# Reshaping a nanobody against methylmalonyl-CoA mutase

The target sequence, from methylmalonyl-CoA mutase: MGDEKRIKVLVAKPGLDGHDRGAKVVAQALKAAGMEVIYSGLHKTVDQIVNIAIQEDVDVIGLSIMSGAHIPISQKLFKRLAEKGITDKAVFVGGVIPGQDIPKLMEIGVTGVFPGGTPLSETIAFLKKTAKRV

The starting binder, a 118-residue nanobody: QVQLVESGGGLVQPGGSLRLSCVASGFTFDVLYMNWFRQAPGKEREFVAGVMVYIDYPYYADSVKGRFTVSRDDAKNTVYLQMNSLKPEDTGVYYCKRTYYEGKETLWGQGTQVTVSS

Modelled complex:
């Protein structure tokens, strides 16, 4: 039995995206992999997501975005994090993400992008590696 | 210290093909992303294609999708860009770019010239 620190992940669906099945599957897989998972539910604003992330002191903010609004949502998230002086949280974006938008998300500051169809095992392995490096 | 070296550029006619290579030295493939960008004279550098290394996921700009293919040879620390059905608008200096997790540090190669002209 170890004193190994558990990675704490917020799984969030921002905006008007009403499709939560994939996000719940991801949250369950992360929990099964030994992470502490908080699922925010549907229709959170960026400000609400940031507040939850601070209150829960999460290591990772995971956004599940199917609406096509991944660029503006990510820009707003990073603006709010910067305004609050938060630099210690990794941000992942999953969902319906066109290929040309992946480098744009990286330039915004997103640590990892997981387009639909990414195997959950690879997502978990990458999250474990990158979350401890922030 | 890590270096990226592009090769494979040249002069080709419209409809032709080229394969670009980007060799990384002095480091293992513990990288987040390997991307290809291009820059025509007087224009901004634009994204062309890339791969997310940890999940082996290639992705493309709309302007090249279906014509260009990214591939890897991990034993040679090399990423390739296969360019088919080349058009004059594909002309430019092609750069590879590497991004890895720590500080999202980025490295650029020196570039290789691609000219598509009749």
């Amino acid at each position: 039995m170890g004193d190994e620190k558990r990675i704490k992940v917020l799984v969030a669906k921002p905006g008007l995206d009403g499709h939560d099945r994939g996000a719940k599957v991801v949250a369950q897989a992360l929990k099964a992999a030994g992470m502490e998972v908080i699922y925010s539910g549907l229709h959170k604003t960026v400000d609400q997501i940031v507040n939850i992330a601070i209150q829960e002191d999460v290591d990772v903010i995971g956004l599940s975005i199917m609406s096509g609004a991944h660029i503006p949502i990510s820009q707003k998230l990073f603006k709010r994090l910067a305004e609050k002086g938060i630099t210690d949280k990794a941000v992942f974006v999953g969902g319906v993400i066109p290929g040309q938008d992946i480098p744009k998300l990286m330039e915004i500051g997103v640590t990892g992008v997981f387009p639909g169809g990414t195997p959950l095992s690879e997502t978990i392995a990458f999250l474990k590696k990158t979350a401890k490096r922030v | 210290q890590v270096q990226l070296v592009e090769s494979g550029g040249g002069l080709v006619q419209p409809g032709g093909s080229l394969r670009l290579s980007c060799v990384a030295s002095g480091f293992t493939f513990d990288v987040l992303y390997m991307n290809w960008f291009r820059q025509a004279p007087g224009k901004e550098r634009e994204f062309v294609a890339g791969v997310m290394v940890y999940i082996d996921y290639p992705y493309y700009a709309d302007s090249v999708k279906g014509r260009f293919t990214v591939s890897r040879d991990d034993a040679k620390n090399t990423v390739y860009l296969q360019m088919n059905s080349l058009k004059p608008e594909d002309t430019g200096v092609y750069y590879c770019k590497r991004t890895y997790y720590e500080g999202k540090e980025t490295l650029w190669g020196q570039g290789t010239q691609v000219t598509v002209s009749s």

The site spans two helical stretches of the target, one bearing Ile102, Pro103 and Met106, the other Glu122, Phe126, Lys129 and Thr130. Nearby strands and loops add Ala90, Thr111 and Thr118. Numbering is sequential along each chain rather than by an antibody scheme, and CDR1 to CDR3 are the binder's variable loops.

All structures and binding changes here are computed predictions, not measurements.

## V31W+E102R

Predicted affinity increases with V31W+E102R. In the binder's CDR1, Val31 has no lasting contact, whereas the broad Trp31 ring lies against target Ala125, Phe126 and Lys129. In CDR3, Glu102's salt bridge to target Arg133 gives way to Arg102, which rests on target Ala90 and Thr111 and hydrogen-bonds to the Thr130 backbone.

Together these gains seem to outweigh the losses, which include binder Asp30's salt bridge to target Lys129. This design becomes the parent sequence, the base for further replacements.

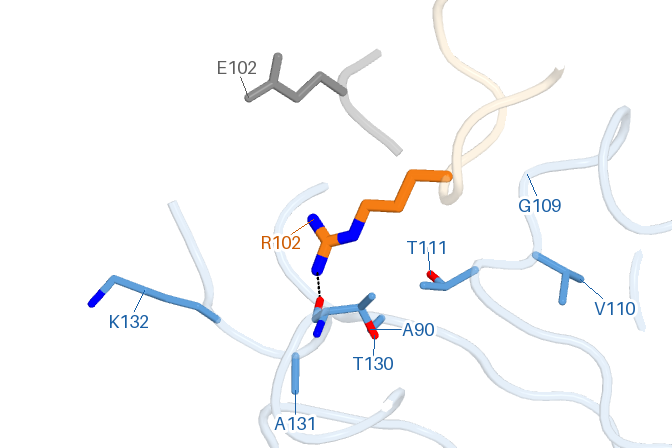
E102R near target Ala90, Thr111 and Thr130, with the old binder laid onto the new pose, the old side chain gray, the new one orange and target residues blue. These views use one predicted model apiece and draw its polar contacts as dashes; the text follows the consensus of the predictions, so the two can differ.

## W31V+Y101G+R102E+K104L

The modelled grip loosens sharply with W31V+Y101G+R102E+K104L, and no reliable pose emerges. The design undoes both earlier replacements and strips away the Tyr101 ring that meets target Thr111, Phe126 and Thr130. Binder Lys104 has no stable contact to lose.

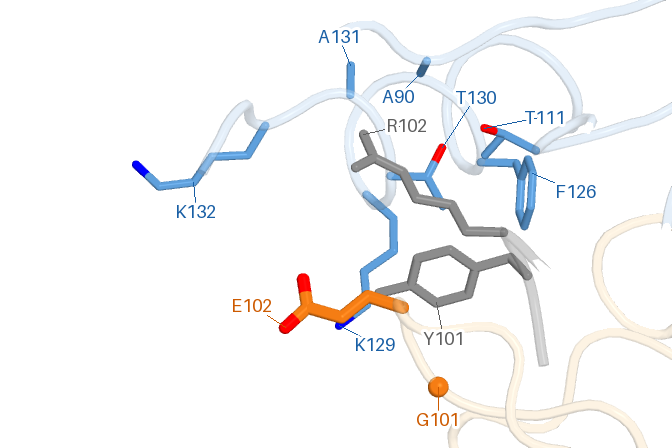
R102E and Y101G laid onto the earlier pose, near target Thr111, Phe126 and Thr130.

## W31D+M52T

I'd call W31D+M52T a loser for predicted binding. Binder Asp31 forms a salt bridge with target Lys129 but gives up tryptophan's reach to Ala125 and Phe126. In CDR2, Thr52 loses methionine's contacts with target Val113 and Pro115. The new charge pair apparently cannot repay the lost packing.

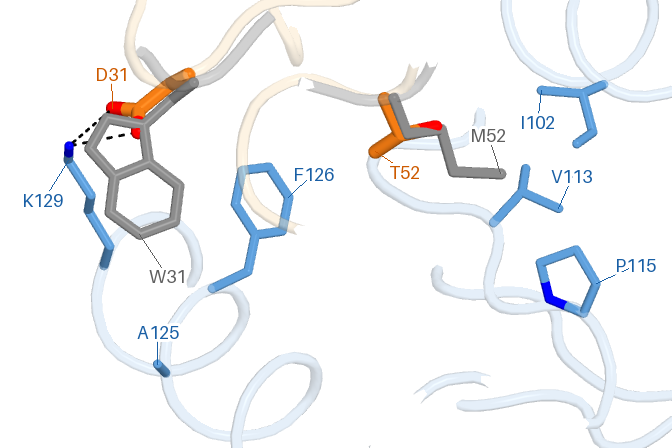
W31D and M52T with target Val113, Pro115, Phe126 and Lys129.

## Y101L+R102E

The Y101L+R102E design is predicted to engage far less strongly than the parent sequence. It removes the aromatic ring beside target Phe126 and the arginine that bonds to the Thr130 backbone. With the pose uncertain, neither replacement can be singled out.

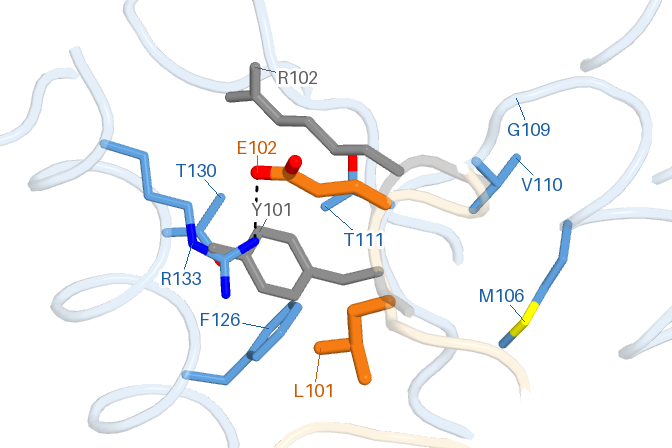
R102E and Y101L with target Thr111, Phe126 and Arg133.

## N35L+Y57N+Y59F+Y101P

The N35L+Y57N+Y59F+Y101P form is predicted to grip more tightly. In CDR1, Leu35 finds a hydrophobic partner in target Met106, where asparagine has no steady contact. In CDR2, Asn57 trades tyrosine's packing against target Pro115 for a hydrogen bond to Thr118.

Binder Phe59 keeps target Gly99 and Ile102 but lets go of Pro103, while binder Pro101 touches the same residues as tyrosine and may stiffen CDR3. Credit belongs to the group, and all four join the parent sequence.

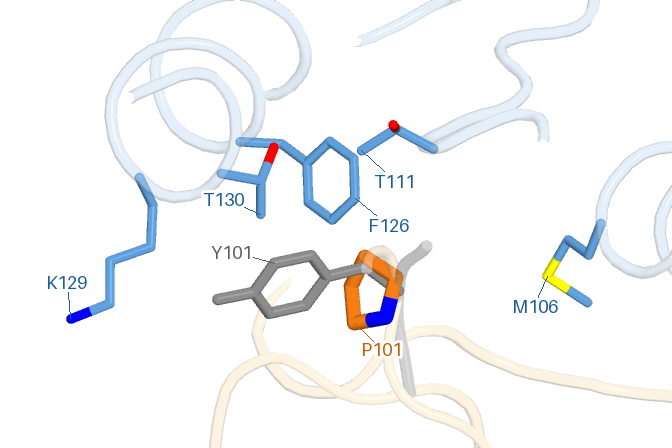
Y101P with target Thr111, Phe126 and Thr130.

## Y33F+I55Y+N57P+F59G

Computed affinity falls steeply with Y33F+I55Y+N57P+F59G, leaving no trustworthy pose. Proline cannot reproduce asparagine's bond to target Thr118, and glycine offers no side chain to target Ile102. The other replacements remove a hydroxyl near target Met106 and add bulk near Glu122 and Phe126.

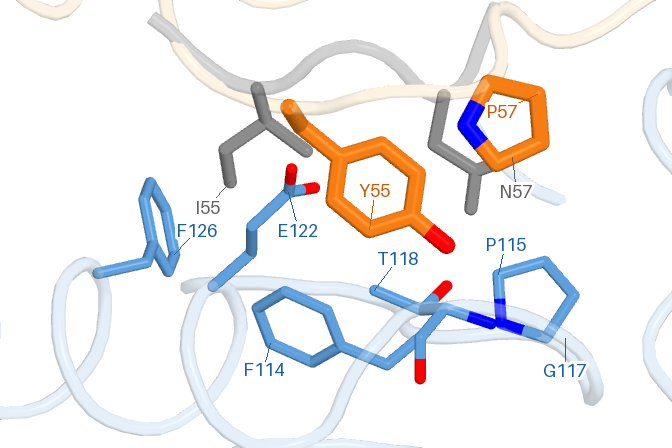
I55Y and N57P laid onto the earlier pose, near target Thr118, Glu122 and Phe126.

## W31V+N57Y+P101Y+R102E

The predicted grip of W31V+N57Y+P101Y+R102E loosens greatly, and the binder's placement is doubtful. These reversions leave only Leu35 and Phe59 changed from the starting binder. That pair seems unable to compensate for replacing the side chains that meet target Ala90, Thr118 and Phe126.

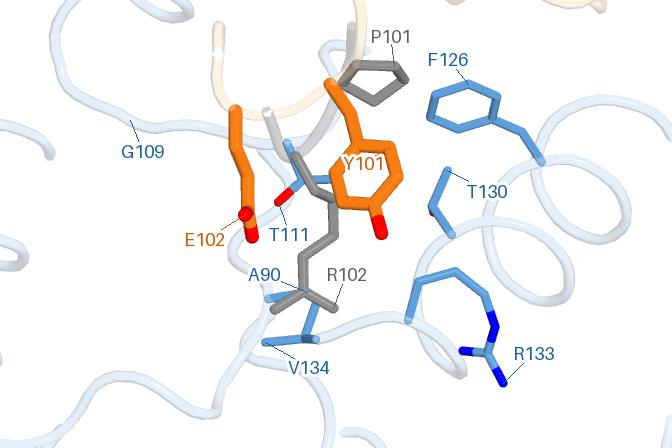
R102E and P101Y with target Ala90, Thr111, Phe126 and Thr130.

## L35N+M52I+F59Y+R102E

I'd call L35N+M52I+F59Y+R102E a heavy loser for expected binding. Binder Glu102 hydrogen-bonds to target Val110 and Thr111, but arginine's bonds to the target backbone at Thr130 and Lys132 vanish. Binder Asn35 loses target Met106, binder Ile52 meets target Pro115 instead of Phe126, and binder Tyr59 keeps phenylalanine's partners. New hydrogen bonds need not mean a better interface.

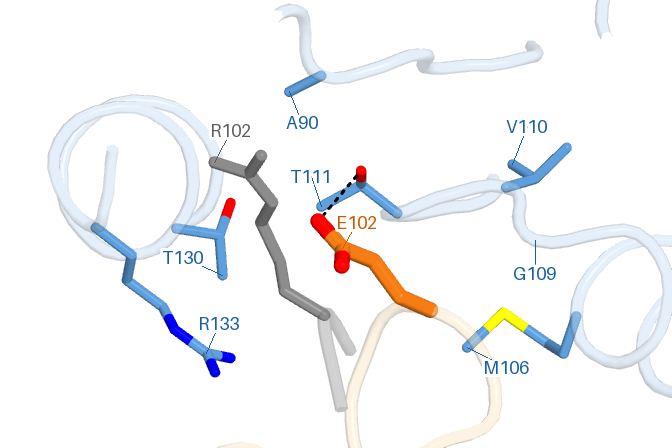
R102E with target Val110, Thr111 and Thr130.

## Y33I+I55V+D56N+P101L

The Y33I+I55V+D56N+P101L design engages far less strongly in the prediction. It alters side chains in all three loops, which in the parent sequence meet target Met106, Glu122 and Phe126, among others. No dependable pose shows which change matters.

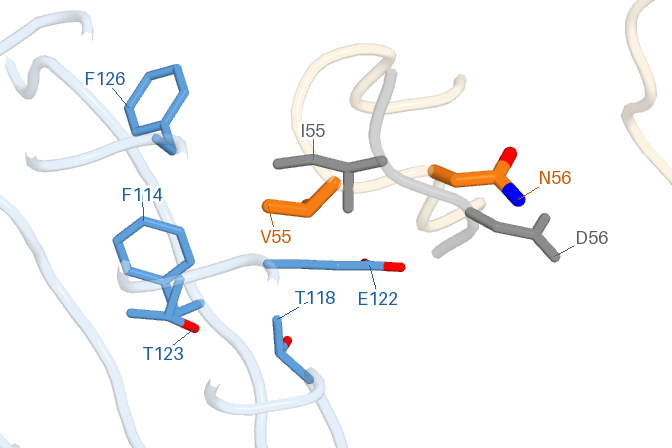
I55V and D56N with target Thr118, Glu122 and Phe126.

## L35P+I55T+T99S+R102L

The L35P+I55T+T99S+R102L form is modelled to grip far less tightly, and its pose shifts. Binder Leu102 moves to a patch including target Phe78 and Val134, and binder Ser99 gains a hydrogen bond to target Glu107. Meanwhile, binder Pro35 and Thr55 only graze the surface, and the unchanged Trp31 leaves target Ala125 and Phe126. Replacements can cost contacts well beyond their own positions.

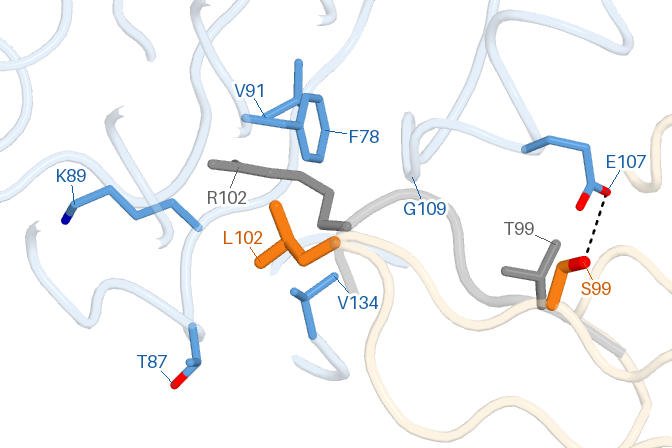
R102L and T99S near target Phe78, Glu107 and Val134, with the old binder laid onto the new pose.

## T106S

Predicted affinity is roughly maintained with T106S. Neither side chain at this CDR3 position holds a contact with the target, so losing a methyl group plausibly matters little. The parent sequence keeps threonine.

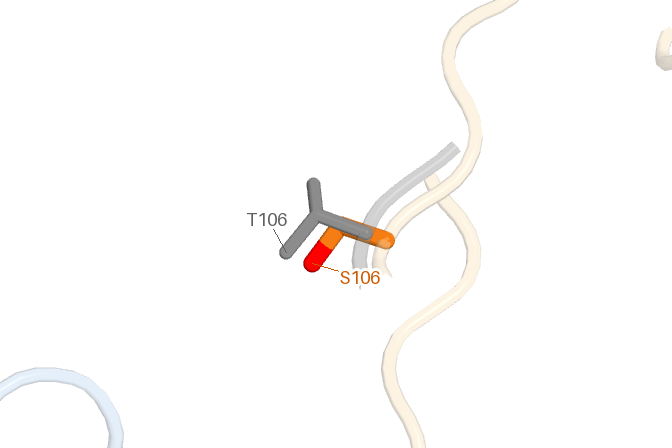
T106S, with no target residue close enough to draw.

## N57S

The computed grip of N57S neither tightens nor loosens appreciably. Serine loses asparagine's hydrogen bond to target Thr118 and merely brushes Thr118, Pro119 and Glu122, suggesting that the bond is dispensable. Asparagine stays.

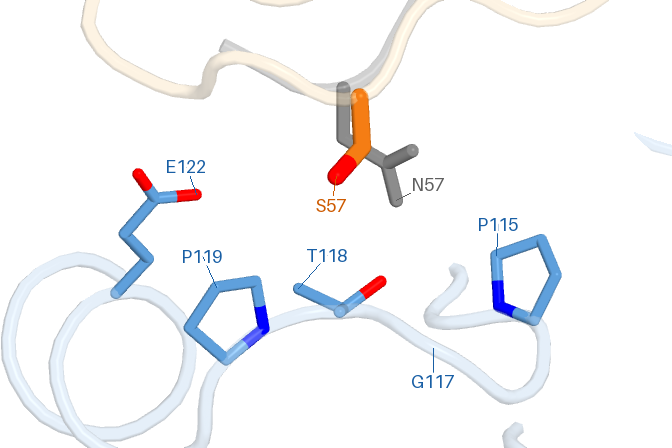
N57S with target Thr118, Pro119 and Glu122.

## I55L+P101V

I'd call I55L+P101V a big loser for predicted binding, with no convincing pose. Both positions remain hydrophobic, but leucine changes the branching beside target Glu122 and Phe126, and valine removes proline's backbone constraint beside target Thr111 and Thr130. Shape may matter at either position or both.

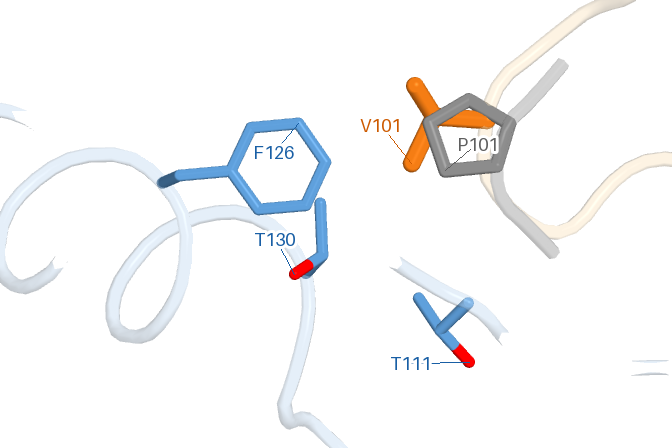
P101V with target Thr111, Phe126 and Thr130.

## D56S

The D56S design is predicted to engage more strongly than the parent sequence. In CDR2, Asp56 only skims target Glu122, another negative charge. Serine hydrogen-bonds to that glutamate through both backbone and side chain, although binder Ile55 loses touch with target Phe126.

The new bonds, perhaps helped by reduced repulsion, are the likely explanation. D56S joins the parent sequence.

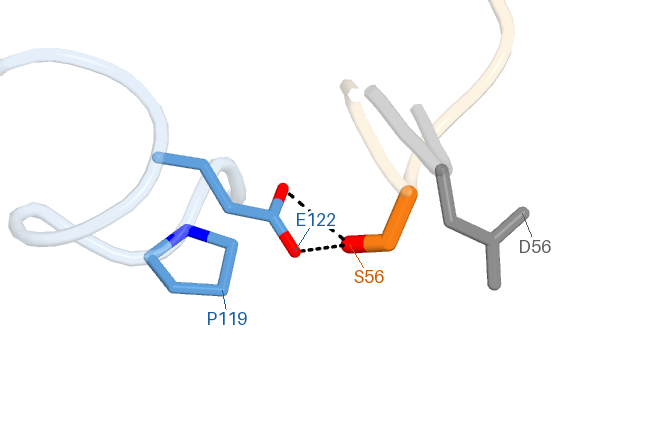
D56S with target Pro119 and Glu122.

## L35V+Y54R+I55K+R102Y

Expected affinity drops a long way with L35V+Y54R+I55K+R102Y, and the pose is unresolved. The design shortens the side chain facing target Met106 and removes the arginine bonded to the target backbone. Adding positive charges at CDR2 positions near target Glu122 does not rescue it.

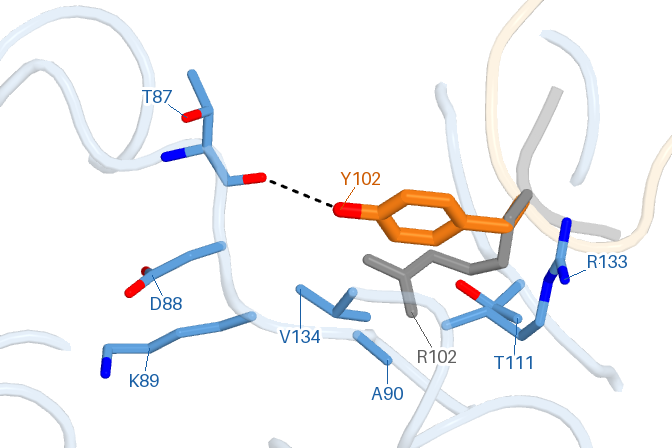
R102Y with target Lys89, Ala90 and Thr111.

## S56L+P101V

The modelled grip of S56L+P101V loosens greatly. Leucine forfeits serine's bonds to target Glu122, while valine retains proline's partners, target Thr111, Phe126 and Thr130. Neighbouring binder Arg102 loses its bond to the target Thr130 backbone, so the damage may involve both loops.

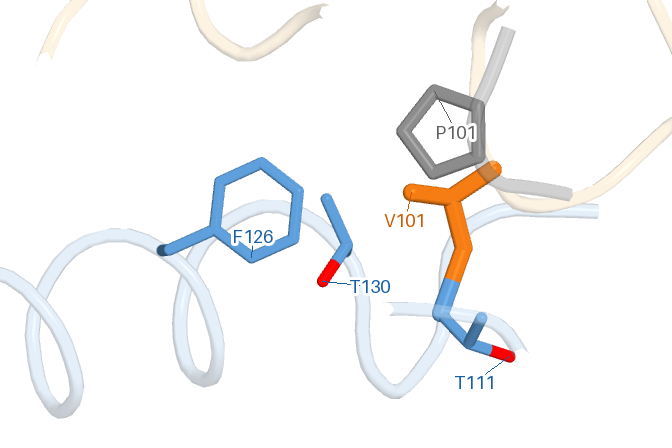
P101V beside target Thr111, Phe126 and Thr130.

## L35F+Y54H

I'd call L35F+Y54H about neutral for predicted binding. Binder Phe35 leans on target Pro103 instead of Met106, apparently a fair exchange of nonpolar contacts. Binder His54, like tyrosine, hardly reaches target Glu122. Neither replacement is kept.

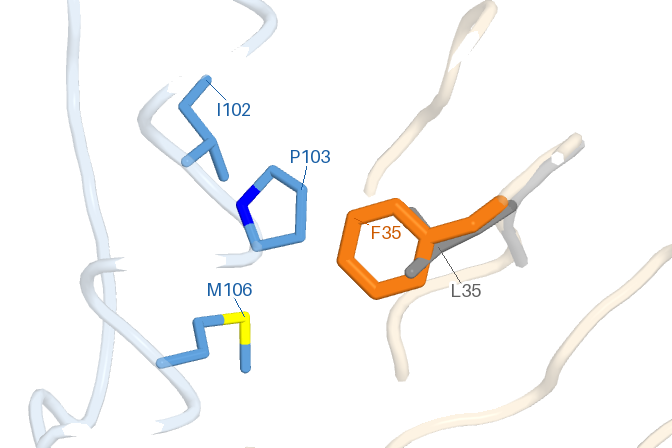
L35F with target Ile102, Pro103 and Met106.

## W31V+S56D

The W31V+S56D design is computed to engage less strongly than the parent sequence. Binder Val31 still meets target Phe126 and Lys129 but misses Ala125, and binder Asp56 loses the bonds to target Glu122. Binder Pro101 also comes away from target Phe126 and Thr130, and fresh packing by binder Tyr54 seems too little to compensate.

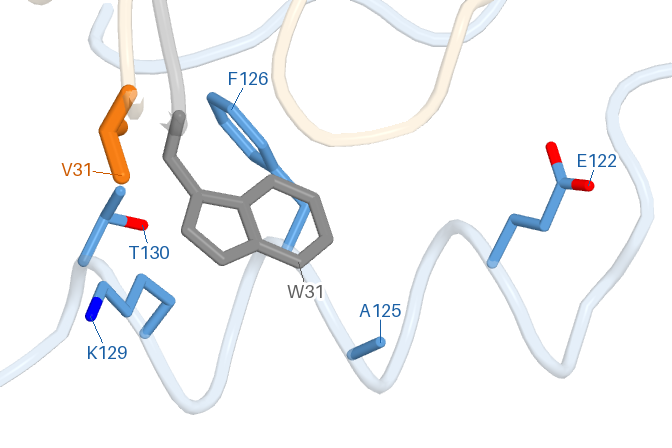
W31V with target Ala125, Phe126 and Lys129.

## What this target wants

The best design carries V31W+N35L+D56S+Y57N+Y59F+Y101P+E102R and is predicted to bind far better than the start, with a confidently modelled interface.

Its sequence: QVQLVESGGGLVQPGGSLRLSCVASGFTFDWLYMLWFRQAPGKEREFVAGVMVYISNPFYADSVKGRFTVSRDDAKNTVYLQMNSLKPEDTGVYYCKRTYPRGKETLWGQGTQVTVSS

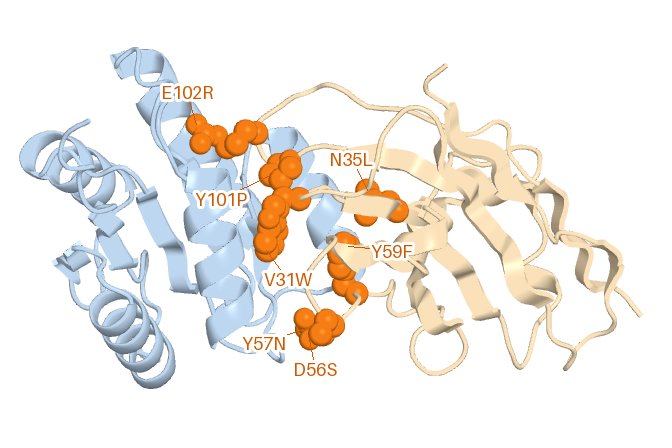
The final complex, with the target pale blue, the binder pale orange and side chains that differ from the start as orange spheres.

The predictions favor nonpolar cover over both target helices. Binder Trp31, Met52 and Pro101 gather around target Phe126, while binder Tyr33, Leu35 and Phe59, with framework Phe37 and Phe47, cover target Ile102, Pro103 and Met106.

They also favor well-placed hydrogen-bond donors: a small, neutral serine at binder position 56 for target Glu122, and a long arginine at binder position 102 for the target backbone at Thr130 and Lys132. Only serine's benefit is seen in isolation. The binder tolerates serine at 57 or 106, and Phe35 together with His54.

The predictions argue against shrinking binder Trp31, placing an acid at binder position 56, replacing binder Ile55 or Arg102, and exchanging binder Pro101 for valine or leucine. Apart from position 56, these cautions rest on combined replacements, so each one's own cost remains uncertain.